# Mutational analysis of a minibinder against a *Pyricularia oryzae* protein

The surface covered by the binder consisted of basic loop residues and an adjoining stretch of helix bearing both hydrophobic and polar side chains. It belonged to a fungal N-terminal domain-containing protein from *Pyricularia oryzae*. All structures and changes in binding were predicted computationally, and none was measured in the laboratory.

Target sequence, possibly a single domain: MDPITISTAVITFAGAVVSIGKGIRKLKSLARTDADFCDLLNELEMLHVFAQQASHTVDGLGRSSDVLASSAQALERIRWDLCKTAAELDVLATDLALASSGRVDKQGQARIPKLKWQQNKKTVAELRVQCRRSRDNMALLLNMLQPSLLT

Starting 73-residue minibinder: SKQEVIKILFDKMEDVLNAFEEEYPERRDELEELILRFSAILQKVERAPEGASPEDLMRQGEREMPEALAAVQ

Backbone model:
Amino acid sequence: MDPITISTAVITFAGAVVSIGKGIRKLKSLARTDADFCDLLNELEMLHVFAQQASHTVDGLGRSSDVLASSAQALERIRWDLCKTAAELDVLATDLALASSGRVDKQGQARIPKLKWQQNKKTVAELRVQCRRSRDNMALLLNMLQPSLLT
Amino acid sequence: SKQEVIKILFDKMEDVLNAFEEEYPERRDELEELILRFSAILQKVERAPEGASPEDLMRQGEREMPEALAAVQ
């Protein structure tokens, strides 16, 4: 894989990490009324931490790294998977935020309508599966790069 | 239109659900069943043919909501 292709993967990887952070902040602005919502947020925050670490490691190795070149196919699959998680989170967070506008709880915080949450339970479950896959991919990537990280 | 009926029923249902939760905070299983029943009512309206009368759909929803509430009590 050439340095331009690796640089594109690194940049879009970092962009996906930023997008995940934005989606998490959007969800955090909503009132928590369900344990599955809290679990989703905790899982997304953990993914975000791992993805930030992976992005930092990849960026620190440089675009011409022999390690990145030899792992390029795996890096591309892992990047694509992370971008998918970021996109799915953005769709969900935007939809829930729009549905919550104009509906506030007793504390004045925007609240997700119960029927809207119910309508999205399958989508939430699918995002949690995707989030676990992305997190496992981050751990795999960090393991593949670990000798280079120490040197 | 069908979309207007869905919006009106959704808002009415959400008000009922919030009132139930506030008055009966310990009856979580009944609240969850009521949420499922209200969701099913909305799905029936969403799946209705575009030629169906909005007035009939609204009347159907307004009849079925109290029936669902009675079913969980």
């Amino acid at each position: 894989m050439d340095p331009i292709t690796i640089s594109t993967a690194v940049i879009t990887f970092a962009g996906a990490v930023v997008s995940i952070g934005k989606g998490i902040r959007k969800l955090k602005s909503l009132a928590r009324t369900d344990a599955d919502f809290c679990d989703l947020l905790n899982e997304l925050e953990m993914l975000h931490v791992f993805a930030q670490q992976a992005s930092h490691t990849v960026d620190g190795l440089g675009r011409s790294s022999d390690v990145l070149a030899s792992s390029a196919q795996a890096l591309e699959r892992i990047r694509w998977d992370l971008c998918k998680t970021a996109a799915e989170l953005d769709v969900l967070a935007t939809d829930l935020a729009l549905a919550s506008s104009g509906r506030v709880d007793k504390q004045g915080q925007a609240r997700i309508p119960k029927l809207k949450w119910q309508q999205n339970k399958k989508t939430v479950a699918e995002l949690r599966v995707q989030c676990r896959r992305s997190r496992d991919n981050m751990a795999l990537l960090l393991n593949m790069l670990q000798p280079s990280l120490l040197t | 239109s069908k979309q207007e009926v869905i919006k009106i029923l959704f808002d009415k249902m959400e008000d009922v659900l919030n009132a139930f939760e506030e008055e009966y905070p310990e009856r979580r299983d009944e609240l969850e069943e009521l949420i499922l029943r209200f969701s099913a009512i909305l799905q029936k309206v969403e799946r209705a043919p575009e030629g169906a009368s909005p007035e009939d759909l609204m009347r159907q929803g307004e009849r079925e909501m109290p029936e669902a509430l009675a079913a969980v009590q």

The binder initially met the target through its first two helices. Each design was made from, and compared with, the best one so far, termed the working design. Mutations were carried forward only where stated.

## 1. p.Glu4Ala

Glu4, early in the binder's first helix, had no stable contact with the target. The p.Glu4Ala variant was predicted to bind about as well as the working design. Ala4 also made no lasting contact, suggesting that the position mattered little, although binder Leu31 now rested against target Lys114.

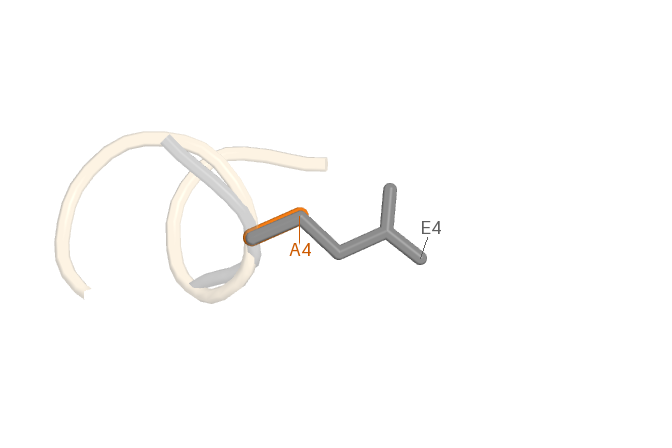
The p.Glu4Ala site, with the old side chain gray and the new one orange; target residues, blue in close-ups, were too distant to be drawn. Dashes in these pictures mark polar contacts in a single prediction; the description keeps to bonds found in a majority of the models.

## 2. p.Glu14Gln

Binder Glu14, in helix 1, lay against target Arg103, Pro113 and Lys114 and hydrogen-bonded to the Lys114 backbone. Relative to the working design, p.Glu14Gln weakened the predicted interaction. The variant could not be placed reliably on the target. Because glutamine preserves size but removes charge, this basic site probably favored a carboxylate.

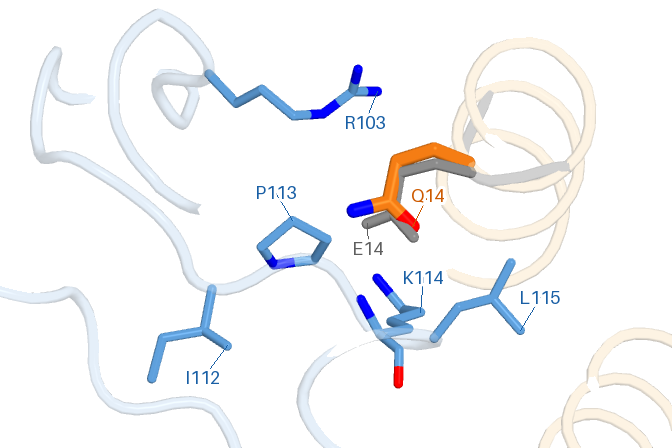
The p.Glu14Gln variant laid onto the earlier pose, beside target Arg103, Pro113, Lys114 and Leu115.

## 3. p.Leu17Trp + p.Asn18Gln

In binder helix 1, Leu17 packed against target Lys114 and Leu115, while Asn18 hydrogen-bonded to the same lysine. Introducing p.Leu17Trp + p.Asn18Gln was expected to lower binding. The binder adopted a different pose, with Trp17 against target Ile11 and Gln18 grazing target Arg63. The larger side chains may have fitted the original site poorly, but this design could not separate their effects.

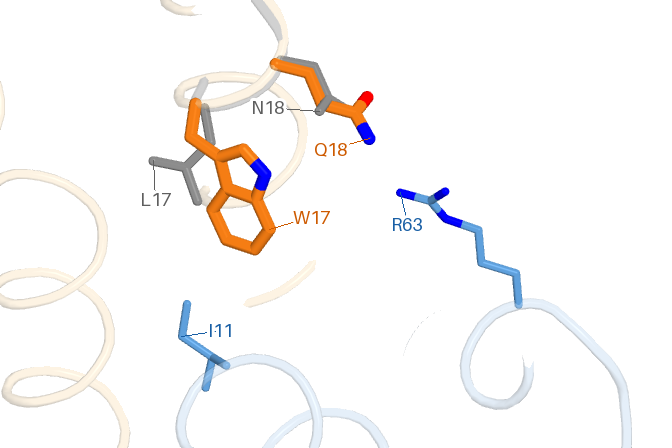
The p.Leu17Trp + p.Asn18Gln sites near target Ile11 and Arg63, with the old binder laid onto the new pose.

## 4. p.Asp15Lys

Binder Asp15, in helix 1, formed a salt bridge with target Arg103. Compared with the working design, p.Asp15Lys was predicted to be far worse. No dependable binding mode emerged. The charge reversal presumably replaced attraction to the arginine with repulsion.

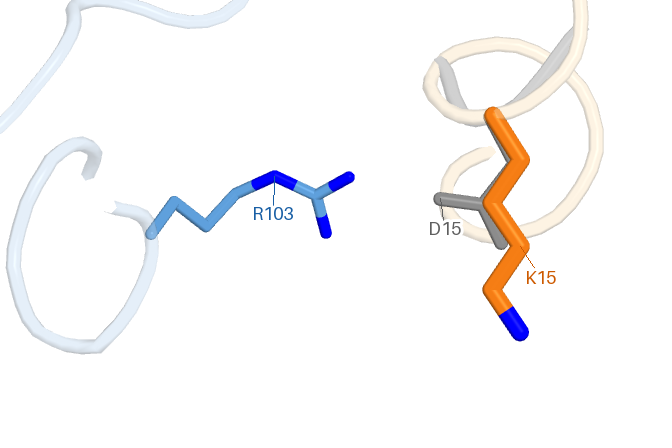
The p.Asp15Lys variant superimposed on the earlier pose, with target Arg103.

## 5. p.Glu22Gln

Further along helix 1, binder Glu22 formed a salt bridge with target Lys106. The p.Glu22Gln variant was predicted to bind less avidly than the working design. Gln22 made no persistent contact, suggesting that a neutral amide could not substitute for the ion pair.

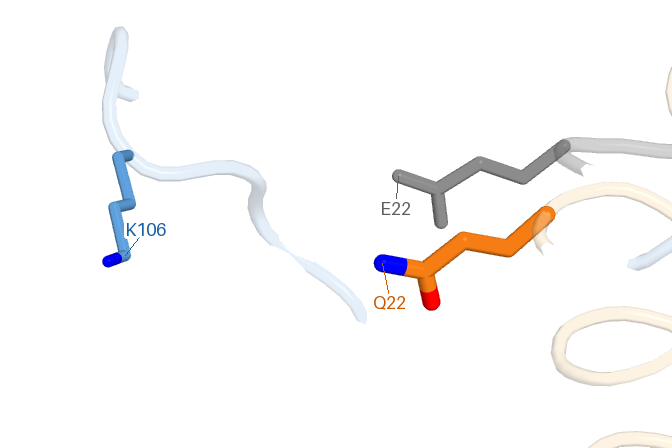
The p.Glu22Gln site and target Lys106.

## 6. p.Arg28Pro

Arg28, in the binder's second helix, had no consistent partner on the target. Relative to the working design, p.Arg28Pro strengthened the modelled interaction, and it was carried forward. Pro28 likewise lacked a partner, so its contacts did not explain the gain. Proline restricts the backbone and might have steadied the beginning of the helix.

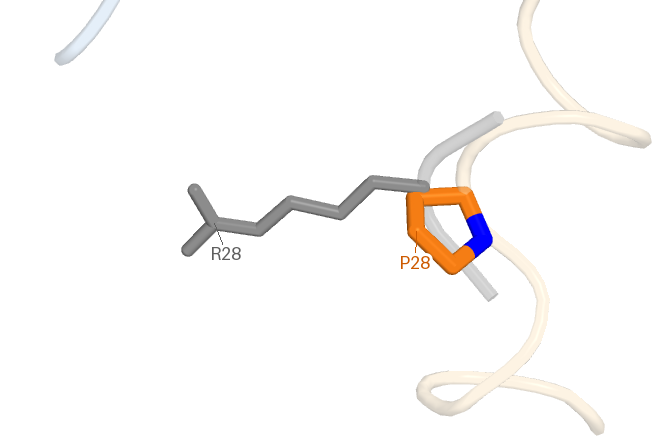
The p.Arg28Pro site, with no target residue near enough to be drawn.

## 7. p.Glu21Asp

In the new working design, Glu21 of binder helix 1 formed salt bridges with target Arg111 and Lys114 and packed against the lysine. Introducing p.Glu21Asp was expected to reduce binding. Asp21 kept both interactions with Lys114 but lost Arg111. Being one methylene shorter, it probably could not reach both partners.

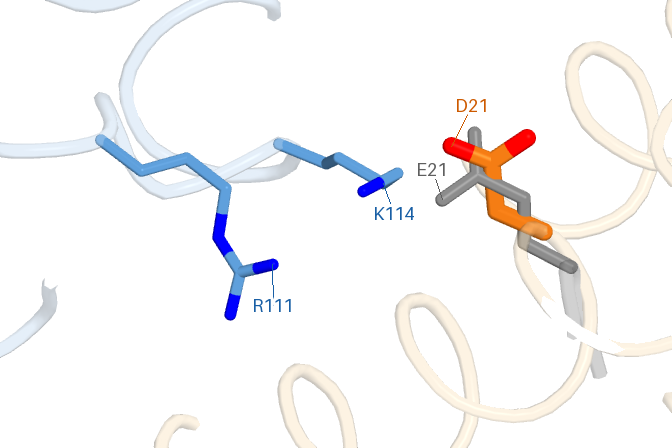
The p.Glu21Asp site with target Arg111 and Lys114.

## 8. p.Asp11Gln

Binder Asp11, in helix 1, was paired with target Arg103 through a salt bridge. The prediction for p.Asp11Gln was far worse than that for the working design. Gln11 only brushed the arginine, and binder Glu14 also ceased to pack against it. The aspartate may therefore have both attracted Arg103 and positioned it for neighboring contacts.

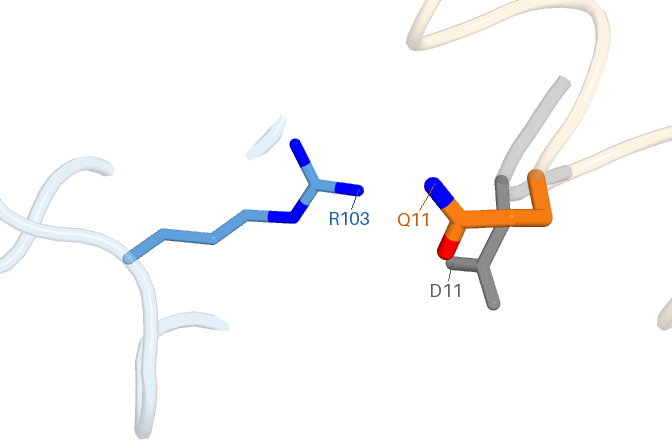
The p.Asp11Gln site beside target Arg103.

## 9. p.Ser39Asn

Binder Ser39, in helix 2, scarcely reached target Leu115 and Gln118. The p.Ser39Asn variant was predicted to bind more avidly than the working design and replaced it. Asn39 hydrogen-bonded to the target's Leu115 backbone, Gln118 and Gln119, and packed against Leu115 and Gln119. Binder Glu14 also gained a hydrogen bond to that leucine's backbone, and binder Ile35 now packed against it. The longer side chain, with an amide that both donates and accepts hydrogen bonds, apparently spanned a gap that serine had left.

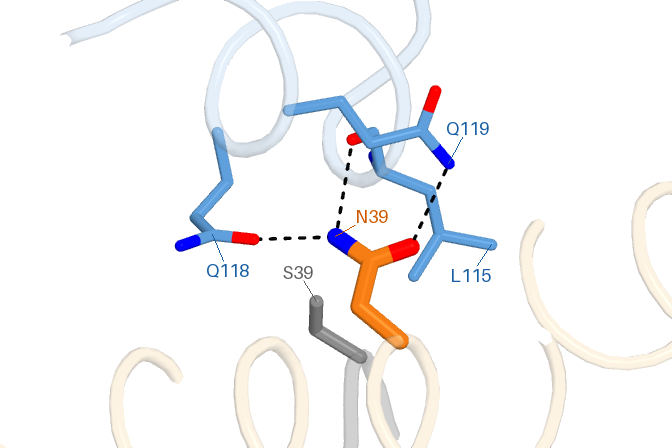
The p.Ser39Asn site with target Leu115, Gln118 and Gln119.

## 10. p.Glu21Ala

Binder Glu21 still formed salt bridges with target Arg111 and Lys114. Relative to the working design, p.Glu21Ala made the computed interaction much weaker. The binder's placement became uncertain. Together with the aspartate variant, this suggested that shortening the acid was costly and that removing it cost more.

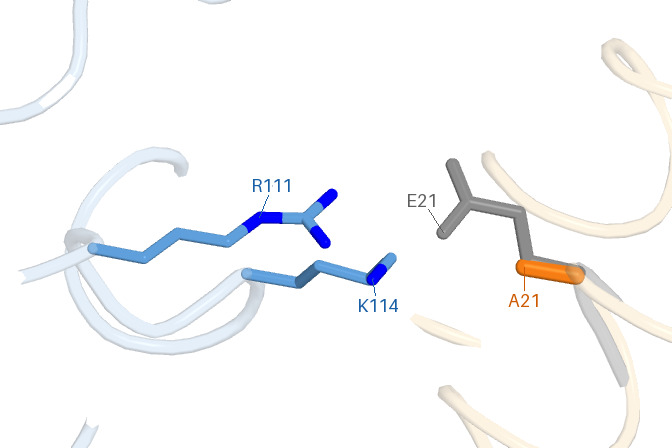
The p.Glu21Ala variant laid onto the earlier pose, near target Arg111 and Lys114.

## 11. p.Glu14Leu

Binder Glu14 now hydrogen-bonded to the backbone of target Lys114 and Leu115, besides packing against target Arg103, Pro113 and Lys114. Introducing p.Glu14Leu was expected to lower binding sharply. No reliable pose was obtained. Leucine offers neither charge nor side-chain hydrogen bonds, so this result, like that for glutamine, pointed to a need for the carboxylate.

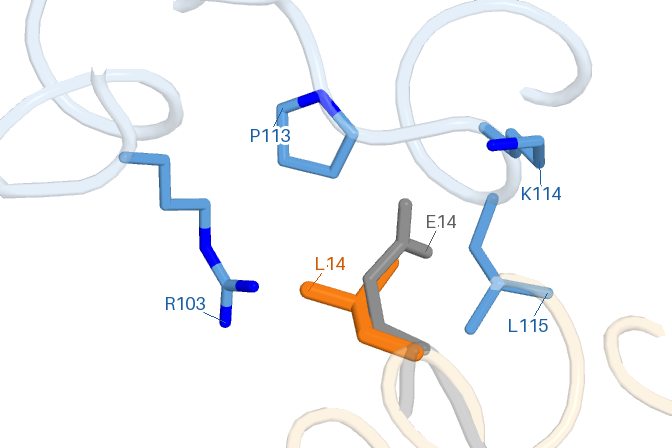
The p.Glu14Leu variant superimposed on the earlier pose, with target Arg103, Pro113, Lys114 and Leu115.

## 12. p.Leu42Phe

Binder Leu42, in helix 2, made only glancing contact with target Leu115 and Gln119. Set against the working design, p.Leu42Phe was predicted to be roughly equivalent and was not retained. Phe42 merely grazed Gln119. Binder Glu14 and Leu31 stopped packing against target Lys114, and Glu14 lost its hydrogen bond to the target's Leu115 backbone. The peripheral position may have accommodated the ring, but why these losses had so little effect was unclear.

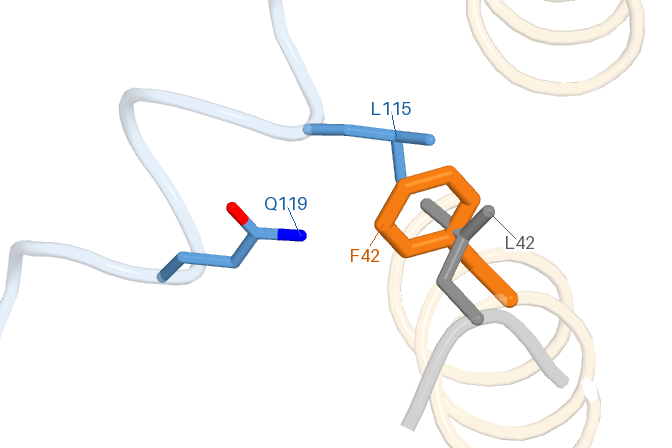
The p.Leu42Phe site with target Leu115 and Gln119.

## 13. p.Phe10Val + p.Ile35Gln

Phe10 of binder helix 1 rested on target Pro113 and Leu115, and Ile35 of helix 2 on target Lys114, Leu115 and Gln118. The p.Phe10Val + p.Ile35Gln variant was predicted to bind far less avidly than the working design.

Val10 hardly reached Leu115. Gln35 lost that leucine but kept its other partners and hydrogen-bonded to the Lys114 backbone. Binder Asn39 lost its contacts with target Leu115 and its hydrogen bond to Gln118, while binder Glu32 gained a salt bridge with target Lys121. Poorer packing around the leucine probably outweighed the new polar contacts, although neither mutation could be singled out.

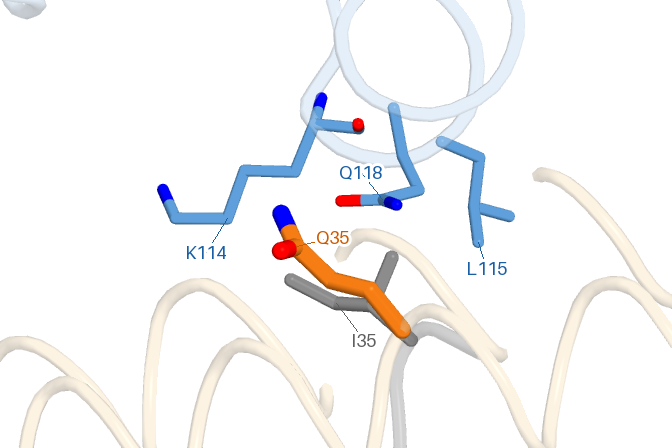
The p.Ile35Gln site with target Lys114, Leu115 and Gln118.

## 14. p.Asn18Asp + p.Met65Gln

Binder Asn18 hydrogen-bonded to target Lys114, whereas Met65, in binder helix 3, had no stable target contact. Relative to the working design, p.Asn18Asp + p.Met65Gln strengthened the predicted interaction, and both mutations were kept. Asp18 formed salt bridges with target Arg103, Arg111 and Lys114, and binder Asp11 gained a backbone hydrogen bond with Arg103. Gln65 made no lasting contact. Added negative charge amid basic residues was a plausible explanation, but neither mutation was tested alone.

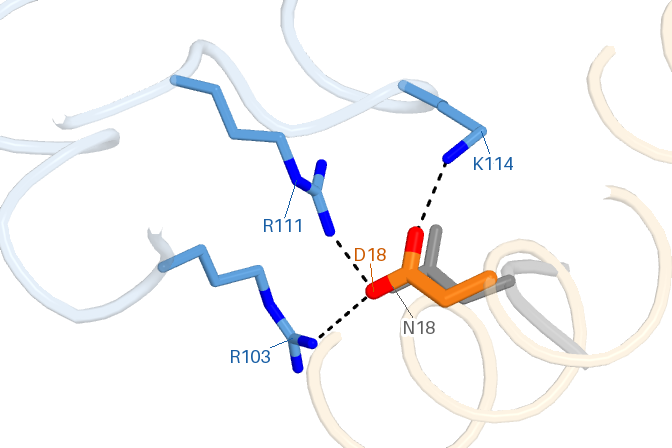
The p.Asn18Asp site with target Arg103, Arg111 and Lys114.

## 15. p.Leu17Trp

Binder Leu17 still lay against target Lys114 and Leu115. Introducing p.Leu17Trp, this time alone, was expected to reduce binding greatly. The variant had no well-defined position on the target. Consistent with the altered pose of design 3, the indole was probably too bulky for the space that leucine filled.

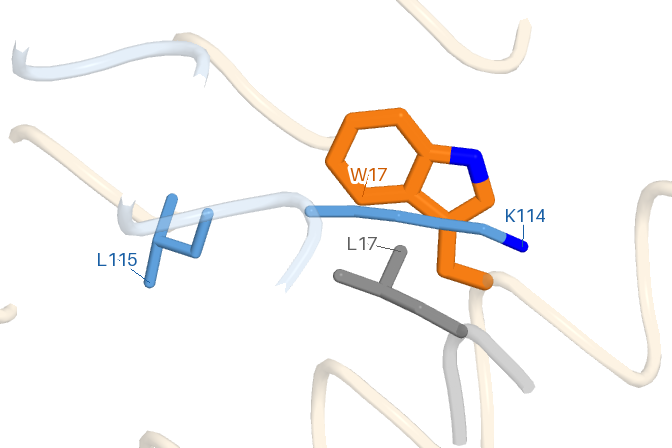
The p.Leu17Trp site with target Lys114 and Leu115.

## 16. p.Phe10Leu

The ring of binder Phe10 covered target Pro113 and Leu115. In comparison with the working design, p.Phe10Leu was computed to be worse. Leu10 retained Leu115 but lost Pro113, and binder Phe38 took over from Ile35 in contacting the target leucine. The smaller side chain seemed unable to span both target residues, as had also been seen with valine.

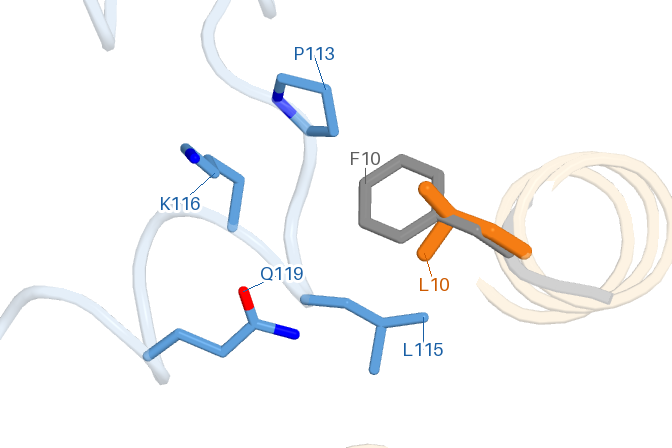
The p.Phe10Leu site with target Pro113, Leu115, Lys116 and Gln119.

## 17. p.Asn39Arg

Binder Asn39 hydrogen-bonded to the target's Leu115 backbone, Gln118 and Gln119. The p.Asn39Arg variant was predicted to bind much less avidly than the working design. No trustworthy arrangement of the complex emerged. Whereas serine had seemed too short, arginine was probably too long for this network, and it brought positive charge to an already basic surface.

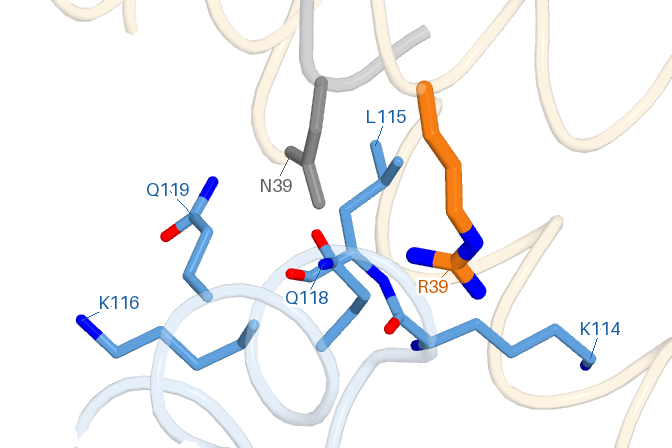
The p.Asn39Arg variant laid onto the earlier pose, with target Lys114, Leu115, Lys116, Gln118 and Gln119.

## The best design and the preferences of the target

The best design was design 14, which carried p.Asn18Asp + p.Arg28Pro + p.Ser39Asn + p.Met65Gln. Its interface was modelled with confidence, and it was predicted to bind far better than the starting minibinder.

Final sequence: SKQEVIKILFDKMEDVLDAFEEEYPERPDELEELILRFNAILQKVERAPEGASPEDLMRQGEREQPEALAAVQ

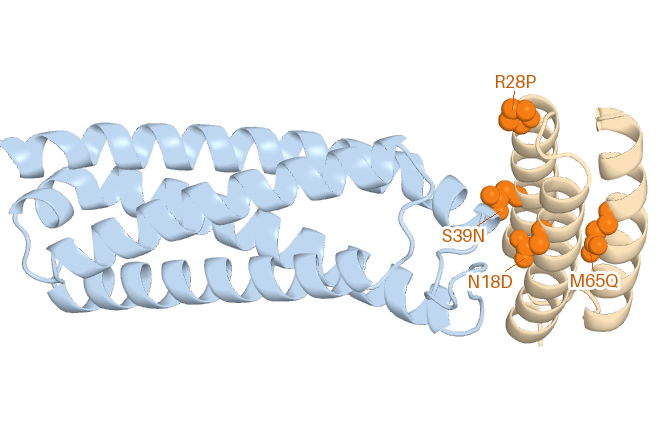
The whole final complex, with the target pale blue, the binder pale orange and side chains differing from the start as orange spheres.

The predictions favored an acidic face on binder helix 1 opposite target Arg103, Arg111 and Lys114. Binder Asp11 and Asp15 paired with Arg103, Asp18 reached all three, Glu21 paired with Lys114, and Glu14 engaged the target backbone. Glutamate was also preferred to glutamine at binder position 22, although its salt bridge was absent from the final model.

Beside these charges, the favored designs surrounded target Leu115 with binder Phe10, Met13, Leu17 and Ile35. An aromatic ring suited position 10, and a medium-sized aliphatic side chain suited position 17. Binder Leu31 and Leu36 added packing against target Lys114 and Gln118, respectively, though neither they nor Met13 were varied. Binder position 39 favored a compact amide able to hydrogen-bond to the target's backbone and glutamines, while proline helped at position 28 without steady contact.

The predictions argued against neutralizing or reversing the binder's interface acids, shortening Glu21, shrinking Phe10, or placing tryptophan at position 17 or arginine at position 39.